Interviewer: The target is a BACON domain-containing protein from Pseudomonas, and the binder is a 65-residue minibinder. Where do we start, and how does it sit?
Target: MHVTGWGCEMTPKNWKLTAYTNNTWTDVVGETAILASILVANTDPANAINVQLRLSGGAVILPASSVPASSSYALDLRSLNITTGETLQLQASAAGINAIASGAV
Starting binder: MSEFEKRVEEQVERKMRNFAEMVAEVLGLDPDDPEDRKEIEEYVEEFRENRRENIKEVLAPLDNN

The two are predicted to dock like this:
């Protein structure tokens, strides 16, 4: 793999999740990309929500973690590659999760 | 600054730092080299306001102040 300077075709992108239901693995990033970070927000004013992240092939990115009510959790992905046929997925124990992944395609 | 605004700015700075680190790695630039650092910072800065807008959207339901 070669990096050819600023003429490289890297385009910054955000992937937002704002209509999450619950208990279902849902694609957050469904395309080939390099990811720098993801921010997860629990919009429930009263209840903690458990959140997990994985690659669709089964690799665990974030094991089950409790996000307190009205709080957010930030995870550094350190240039995580999403390769062809892979997706970054989120699962949560209840509705109310917003998320934004950031990186480049 | 309000607590919500502080929360947003903290997340903006975190995402900008993470993005700059990713850009340096992908492009093979050295963040410790002043010329490379300048290129990285100029590139990522173009996206700061877009990042802020999107972070505000994701965090907006938490704003009870």
């Amino acid at each position: 793999m070669h990096v050819t300077g600023w003429g490289c075709e890297m385009t910054p992108k955000n992937w937002k999740l704002t209509a999450y239901t619950n208990n279902t693995w849902t694609d957050v990033v469904g395309e080939t990309a390099i990811l720098a970070s993801i921010l997860v927000a629990n919009t429930d004013p009263a209840n903690a929500i458990n959140v997990q992240l994985r690659l669709s092939g089964g690799a665990v990115i974030l094991p089950a973690s409790s996000v307190p009510a009205s709080s957010s959790y930030a995870l550094d992905l350190r240039s995580l590659n999403i390769t062809t046929g892979e997706t970054l997925q989120l699962q949560a124990s209840a509705a109310g999760i917003n998320a934004i992944a950031s990186g480049a395609v | 600054m309000s607590e919500f605004e502080k929360r947003v700015e903290e997340q903006v700075e975190r995402k900008m730092r993470n993005f700059a680190e990713m850009v340096a790695e992908v492009l093979g630039l050295d963040p410790d080299d002043p010329e490379d650092r300048k290129e990285i910072e100029e590139y990522v800065e173009e996206f700061r306001e877009n990042r802020r807008e999107n972070i505000k959207e994701v965090l907006a339901p938490l704003d009870n102040n």

Designer: Two binder helices lie across a face built mostly of target strands. On helix 1, M22 and V26 pack on the target's I34, while K15 hydrogen-bonds to S37, S102 and the backbone of I100. On helix 2, V58 packs on K16, N98, A99 and I100, E57 forms a salt bridge with K16, and L62 covers T43, S70 and S71. All of this is computed, not measured: the structures are predictions, and each mutation is judged by how its predicted interface scores.

Interviewer: The first step makes two mutations on helix 2: N to E at position 54 and P to L at position 61. What do the old residues do?

Designer: N54 packs on the target's N14, K16 and I100 and hydrogen-bonds to K16; P61 packs on T43. With both changed, predicted affinity falls sharply, so the starting design remains the incumbent. The model gives no reliable placement for the new side chains, so the contacts can't explain the drop or divide the blame.

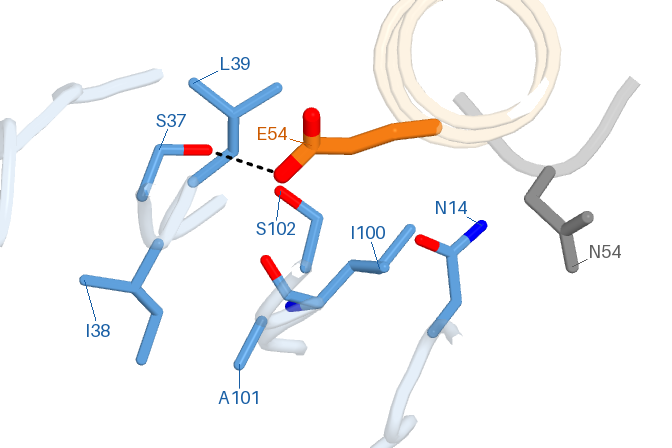
N to E at position 54, old side chain gray and new one orange, with target residues N14, S37, I38, L39, I100, A101 and S102 in blue. Here and below, any dashes link polar atoms that lie close in one sampled model; the description keeps to bonds found in a majority of the models.

Interviewer: Next, E to I at position 39 comes with P to D at position 61.

Designer: E39 only grazes the target's W6, and P61 again packs on T43. Predicted affinity drops a long way, and the incumbent stays. Again the new contacts can't be read with confidence, so the cause stays open.

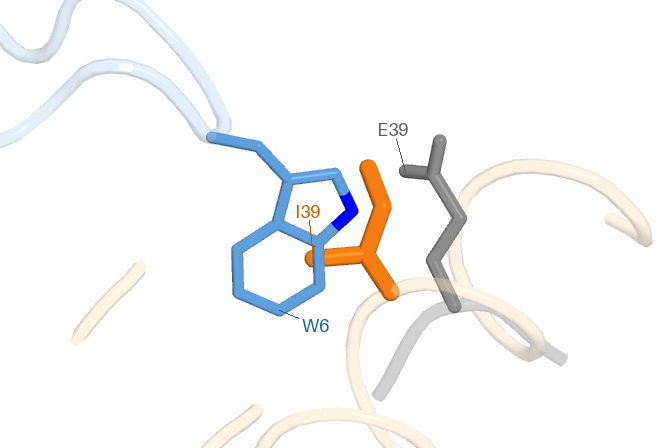
E to I at position 39, laid onto the earlier design's pose, with target residue W6.

Interviewer: What if N54 changes alone, N to I at position 54?

Designer: That tests the residue touching N14, K16 and I100 by itself. Predicted affinity falls sharply; the incumbent holds. I54 still packs on N14 and I100 but loses K16, both the packing and the hydrogen bond. A likely reason is that a greasy side chain can't replace that polar contact.

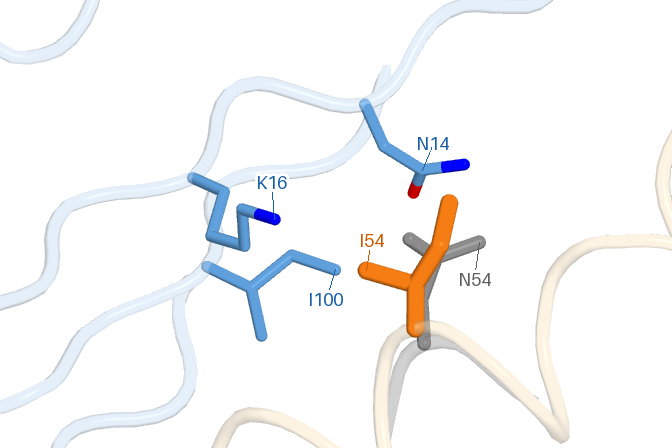
N to I at position 54, with target residues N14, K16 and I100.

Interviewer: Now F to Q at position 47, together with V to W at position 58.

Designer: F47 packs on the target's P12. V58 packs on K16, N98, A99 and I100, and its backbone hydrogen-bonds to N98. The pair brings a steep fall in predicted affinity, leaving the incumbent in place. Neither new side chain is placed reliably. Tryptophan's bulk may be too much for valine's site, but this step can't isolate it.

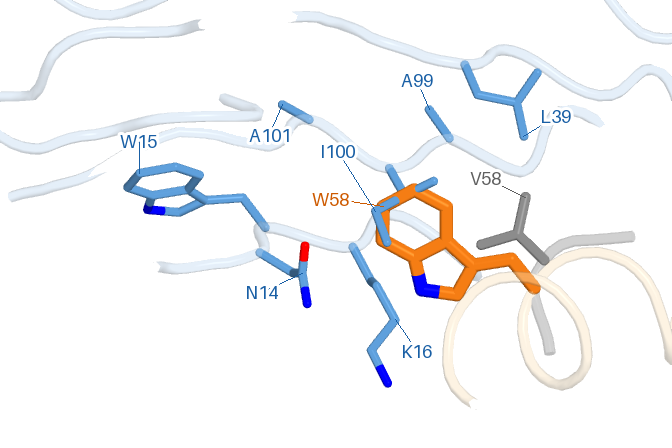
V to W at position 58, laid onto the earlier design's pose, with target residues N14, W15, K16, L39, A99, I100 and A101.

Interviewer: Back to helix 1: R to K at position 14, with E to I at position 39.

Designer: R14 packs on the target's A74 and forms a salt bridge with D76, while E39 barely meets W6. Predicted affinity falls, though less steeply than in the earlier steps, and the incumbent is kept. K14 hardly reaches A74 and makes no salt bridge; I39 finds no steady contact. The lost charge pairing may contribute, but the mutations came together.

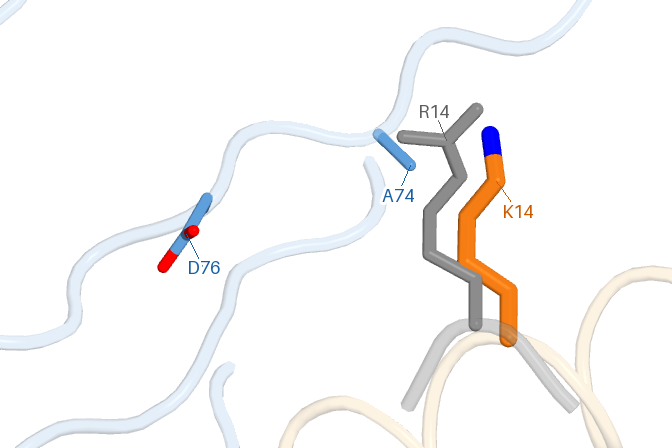
R to K at position 14, with target residues A74 and D76.

Interviewer: What about K to M at position 15, which gives up a charged residue with several hydrogen bonds?

Designer: Those bonds go to the target's S37, S102 and the backbone of I100. Even so, predicted affinity rises sharply, and this becomes the incumbent. M15 packs on S37, I38, L39 and I100. The probable gain is a hydrophobic side chain against hydrophobic neighbors, with no charge to bury.

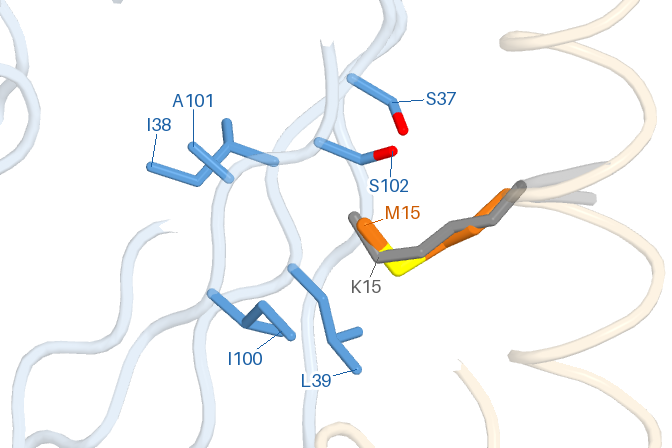
K to M at position 15, with target residues S37, I38, L39, I100, A101 and S102.

Interviewer: With M15 carried forward, the next step is V to Y at position 26 plus P to L at position 61.

Designer: V26 packs on the target's M10 and I34, P61 on T43. Predicted affinity drops sharply, so the M15 design stays the incumbent. Oddly, both new residues keep those same partners. Nearby, M22 loses S79 and E25 loses its hydrogen bond to S79, but that doesn't clearly explain so large a fall.

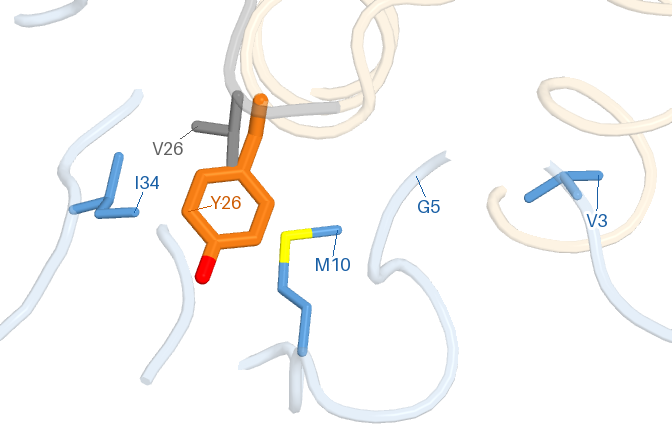
V to Y at position 26, with target residues V3, G5, M10 and I34.

Interviewer: L to K at position 59 is a single mutation. What is at stake?

Designer: L59 packs on the target's L39. Predicted affinity falls sharply, and the incumbent stands. The whole pose shifts, and K59 only brushes T43 and N98. Most likely, a charged side chain is a poor substitute for leucine beside L39.

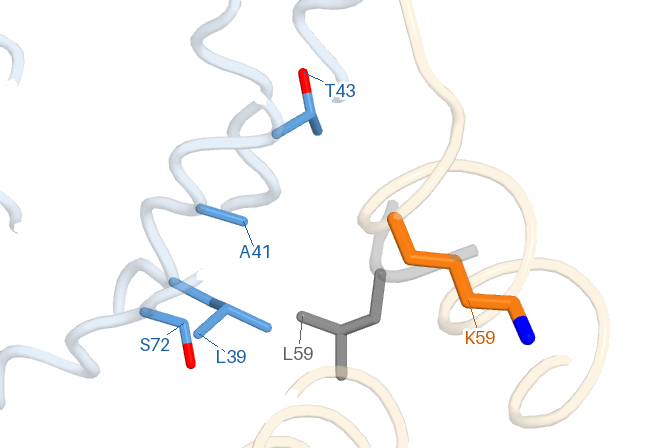
L to K at position 59, with target residues L39, A41, T43 and S72.

Interviewer: Two aromatics next: E to W at position 57 and L to F at position 62.

Designer: E57 packs on the target's K16 and forms a salt bridge with it; L62 packs on T43, S70 and S71. The result is another steep fall in predicted affinity, and the incumbent is unchanged. The new contacts aren't reliable enough to read. Tryptophan can't carry glutamate's charge, which may matter, but the two effects can't be separated.

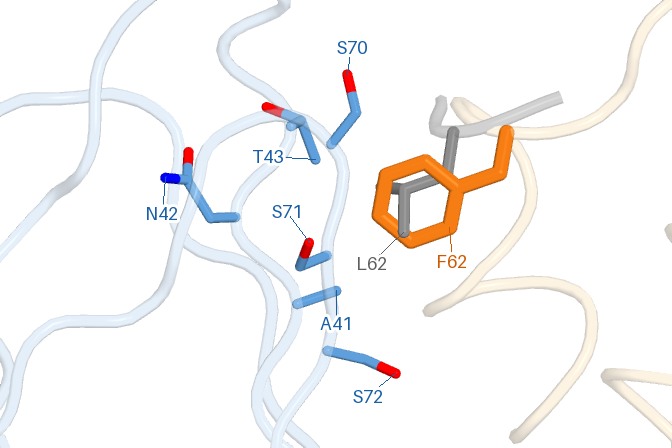
L to F at position 62, with target residues A41, N42, T43, S70, S71 and S72.

Interviewer: Then a small change, Q to E at position 11.

Designer: Q11 packs on the target's L39. Predicted affinity falls, and the incumbent remains. E11 still packs there, but M15 lets go of I38 and L39. A negative charge probably suits this hydrophobic neighbor less well than a neutral amide.

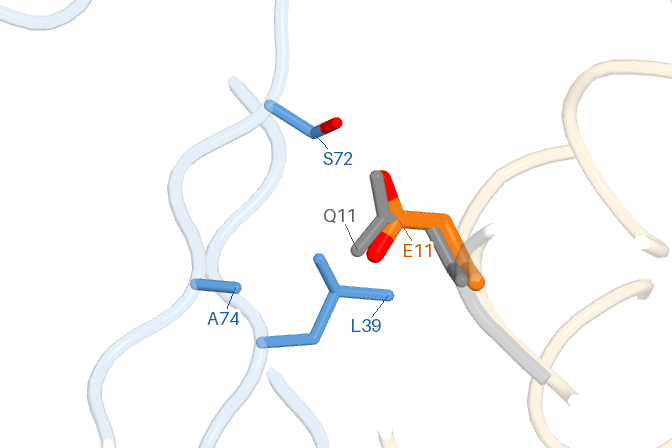
Q to E at position 11, with target residues L39, S72 and A74.

Interviewer: And trimming a side chain, V to A at position 23?

Designer: V23 packs on the target's M10. Predicted affinity hardly moves, so the incumbent is retained. A23 barely touches M10, which suggests that this contact contributes little.

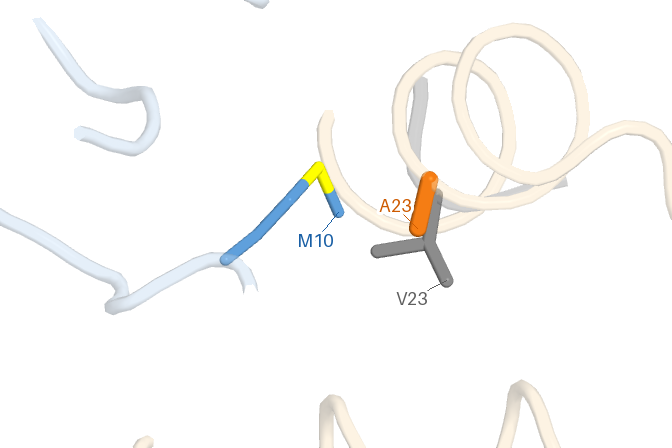
V to A at position 23, with target residue M10.

Interviewer: Next come N to Q at position 54 and V to A at position 58.

Designer: In the incumbent, N54 packs on and hydrogen-bonds to the target's K16, and V58 covers K16, N98, A99 and I100. Predicted affinity falls steeply; nothing is carried forward. Q54 turns to N14 and I100, leaving K16. A58 keeps only the backbone hydrogen bond to N98, its smaller side chain having lost the packing. Either loss could matter.

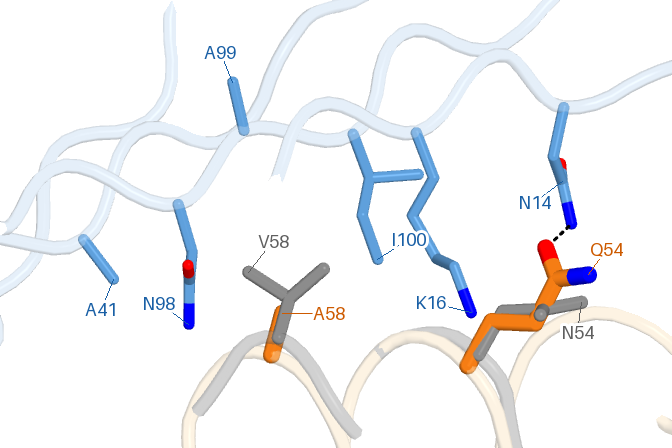
N to Q at position 54 and V to A at position 58, with target residues N14, K16, A41, N98, A99 and I100.

Interviewer: On helix 1, N to L at position 18 is joined by E to R at position 25.

Designer: N18 packs on the target's A36, S37 and D76, and E25 hydrogen-bonds to S79. Predicted affinity stays about level, and the incumbent is kept. L18 still packs on S37 and D76; R25 keeps S79 and adds R78. Similar contacts may explain the similar result.

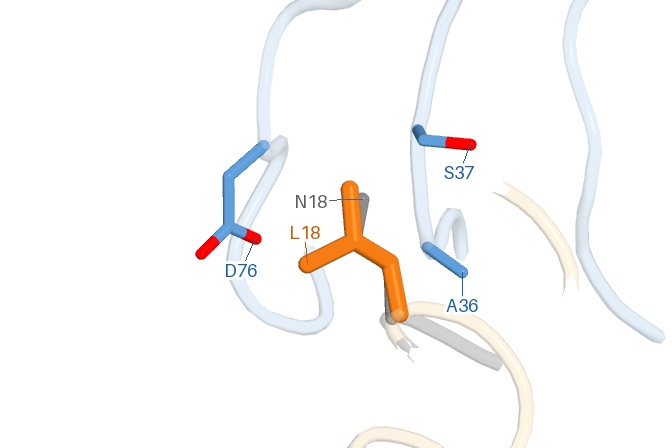
N to L at position 18, with target residues A36, S37 and D76.

Interviewer: Now M to K at position 15 restores the lysine, alongside F to L at position 47.

Designer: M15 packs on the target's S37, I38, L39 and I100, and F47 on P12. Predicted affinity falls sharply, and M15 stays in the incumbent. K15 recovers its hydrogen bonds to S37, S102 and the backbone of I100, while L47 still packs on P12. Losing M15's hydrophobic packing is the likelier cause, given the earlier single mutation.

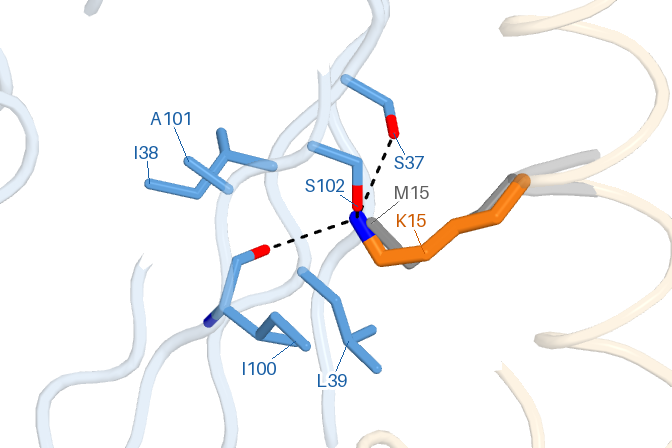
M to K at position 15, with target residues S37, I38, L39, I100, A101 and S102.

Interviewer: R to H at position 7 and E to M at position 46 involve two residues that seem to do little.

Designer: Yes, R7 barely meets the target's S70, and E46 has no steady contact. Predicted affinity rises, and the pair enters the incumbent. H7 hydrogen-bonds to S72 and M46 packs on P12. Both new contacts may help, but their shares are unknown.

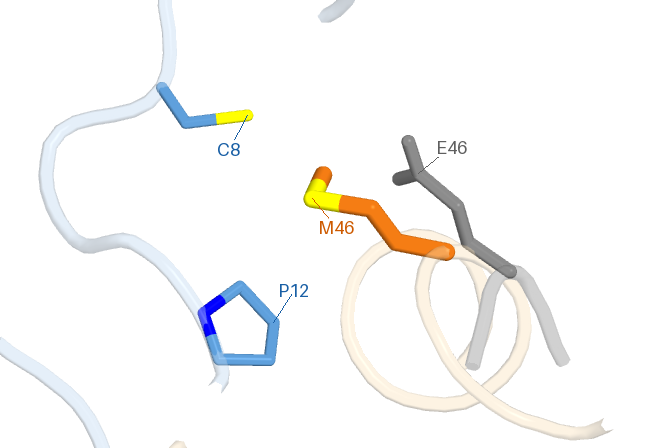
E to M at position 46, with target residues C8 and P12.

Interviewer: Next, E to S at position 39 and V to E at position 58.

Designer: E39 only skims the target's V3, while V58 packs on K16, N98, A99 and I100. Predicted affinity drops sharply, so the incumbent stays. E58 gains a hydrogen bond to T18 and keeps its backbone one to N98, but stops packing on N98 and A99. A charge probably fits poorly where valine packed, though S39 changed too.

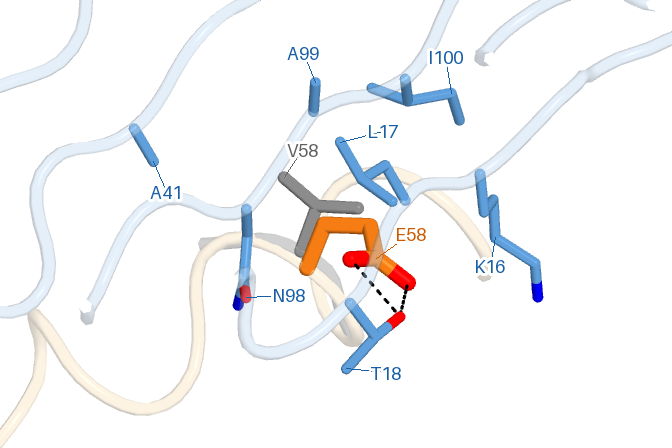
V to E at position 58, with target residues K16, L17, T18, A41, N98, A99 and I100.

Interviewer: And F to N at position 47 with R to L at position 51?

Designer: F47 packs on the target's P12, K13 and N14; R51 barely touches P12, N14 and S102. Predicted affinity rises, making this the new incumbent. N47 keeps P12 and hydrogen-bonds to N14 and S102. L51 packs on N14 and S102, and its backbone hydrogen-bonds to N14. The added polar contacts plausibly help, but the gain belongs to the pair.

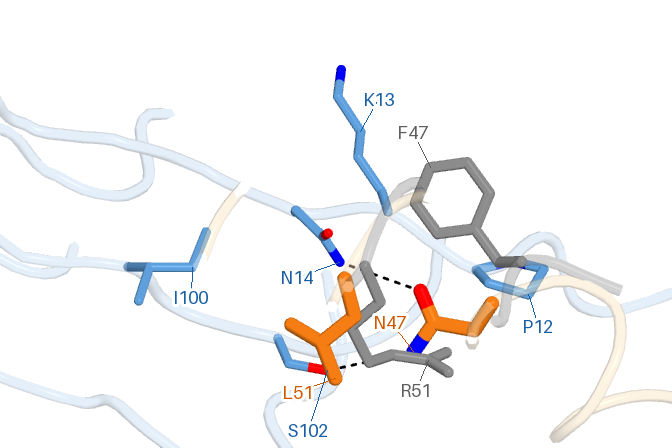
F to N at position 47 and R to L at position 51, with target residues P12, K13, N14, I100 and S102.

Interviewer: So which design finishes best?

Designer: This last incumbent, carrying H7, M15, M46, N47 and L51. Its predicted affinity is far above the start's, and its interface is predicted with confidence. Whether it really binds is unknown.
Final binder: MSEFEKHVEEQVERMMRNFAEMVAEVLGLDPDDPEDRKEIEEYVEMNRENLRENIKEVLAPLDNN

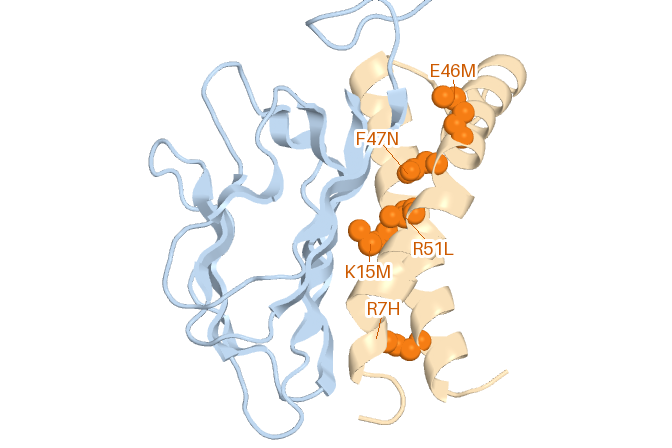
The whole final complex, target pale blue and binder pale orange, with the side chains that differ from the start as orange spheres.

Interviewer: What does this target want from a binder?

Designer: The predictions favor a hydrophobic side chain at 15, against the target's S37, I38 and L39, and leucine at 59, against L39. Charge is best avoided at both, and a neutral glutamine is preferred at 11.

Position 54 favors asparagine, which reaches K16; isoleucine alone does badly, and E and Q do badly in pairs. Valine at 58 looks well sized for the site around K16, N98, A99 and I100: W, A and E all accompany sharp falls, though always with a second mutation. Keeping E57 opposite K16 and L62 over T43, S70 and S71 is prudent, but they were changed only together. Likewise, every step that replaces P61 fares badly, yet none tests it alone.

Near P12, N14 and S102, asparagine at 47 with leucine at 51 is favored as a pair. Position 23 tolerates trimming, and 18 and 25 tolerate their joint change. The broad lesson is to match hydrophobic patches with uncharged, well-sized side chains, and to place polar groups where they can reach N14, K16, S72 or S102.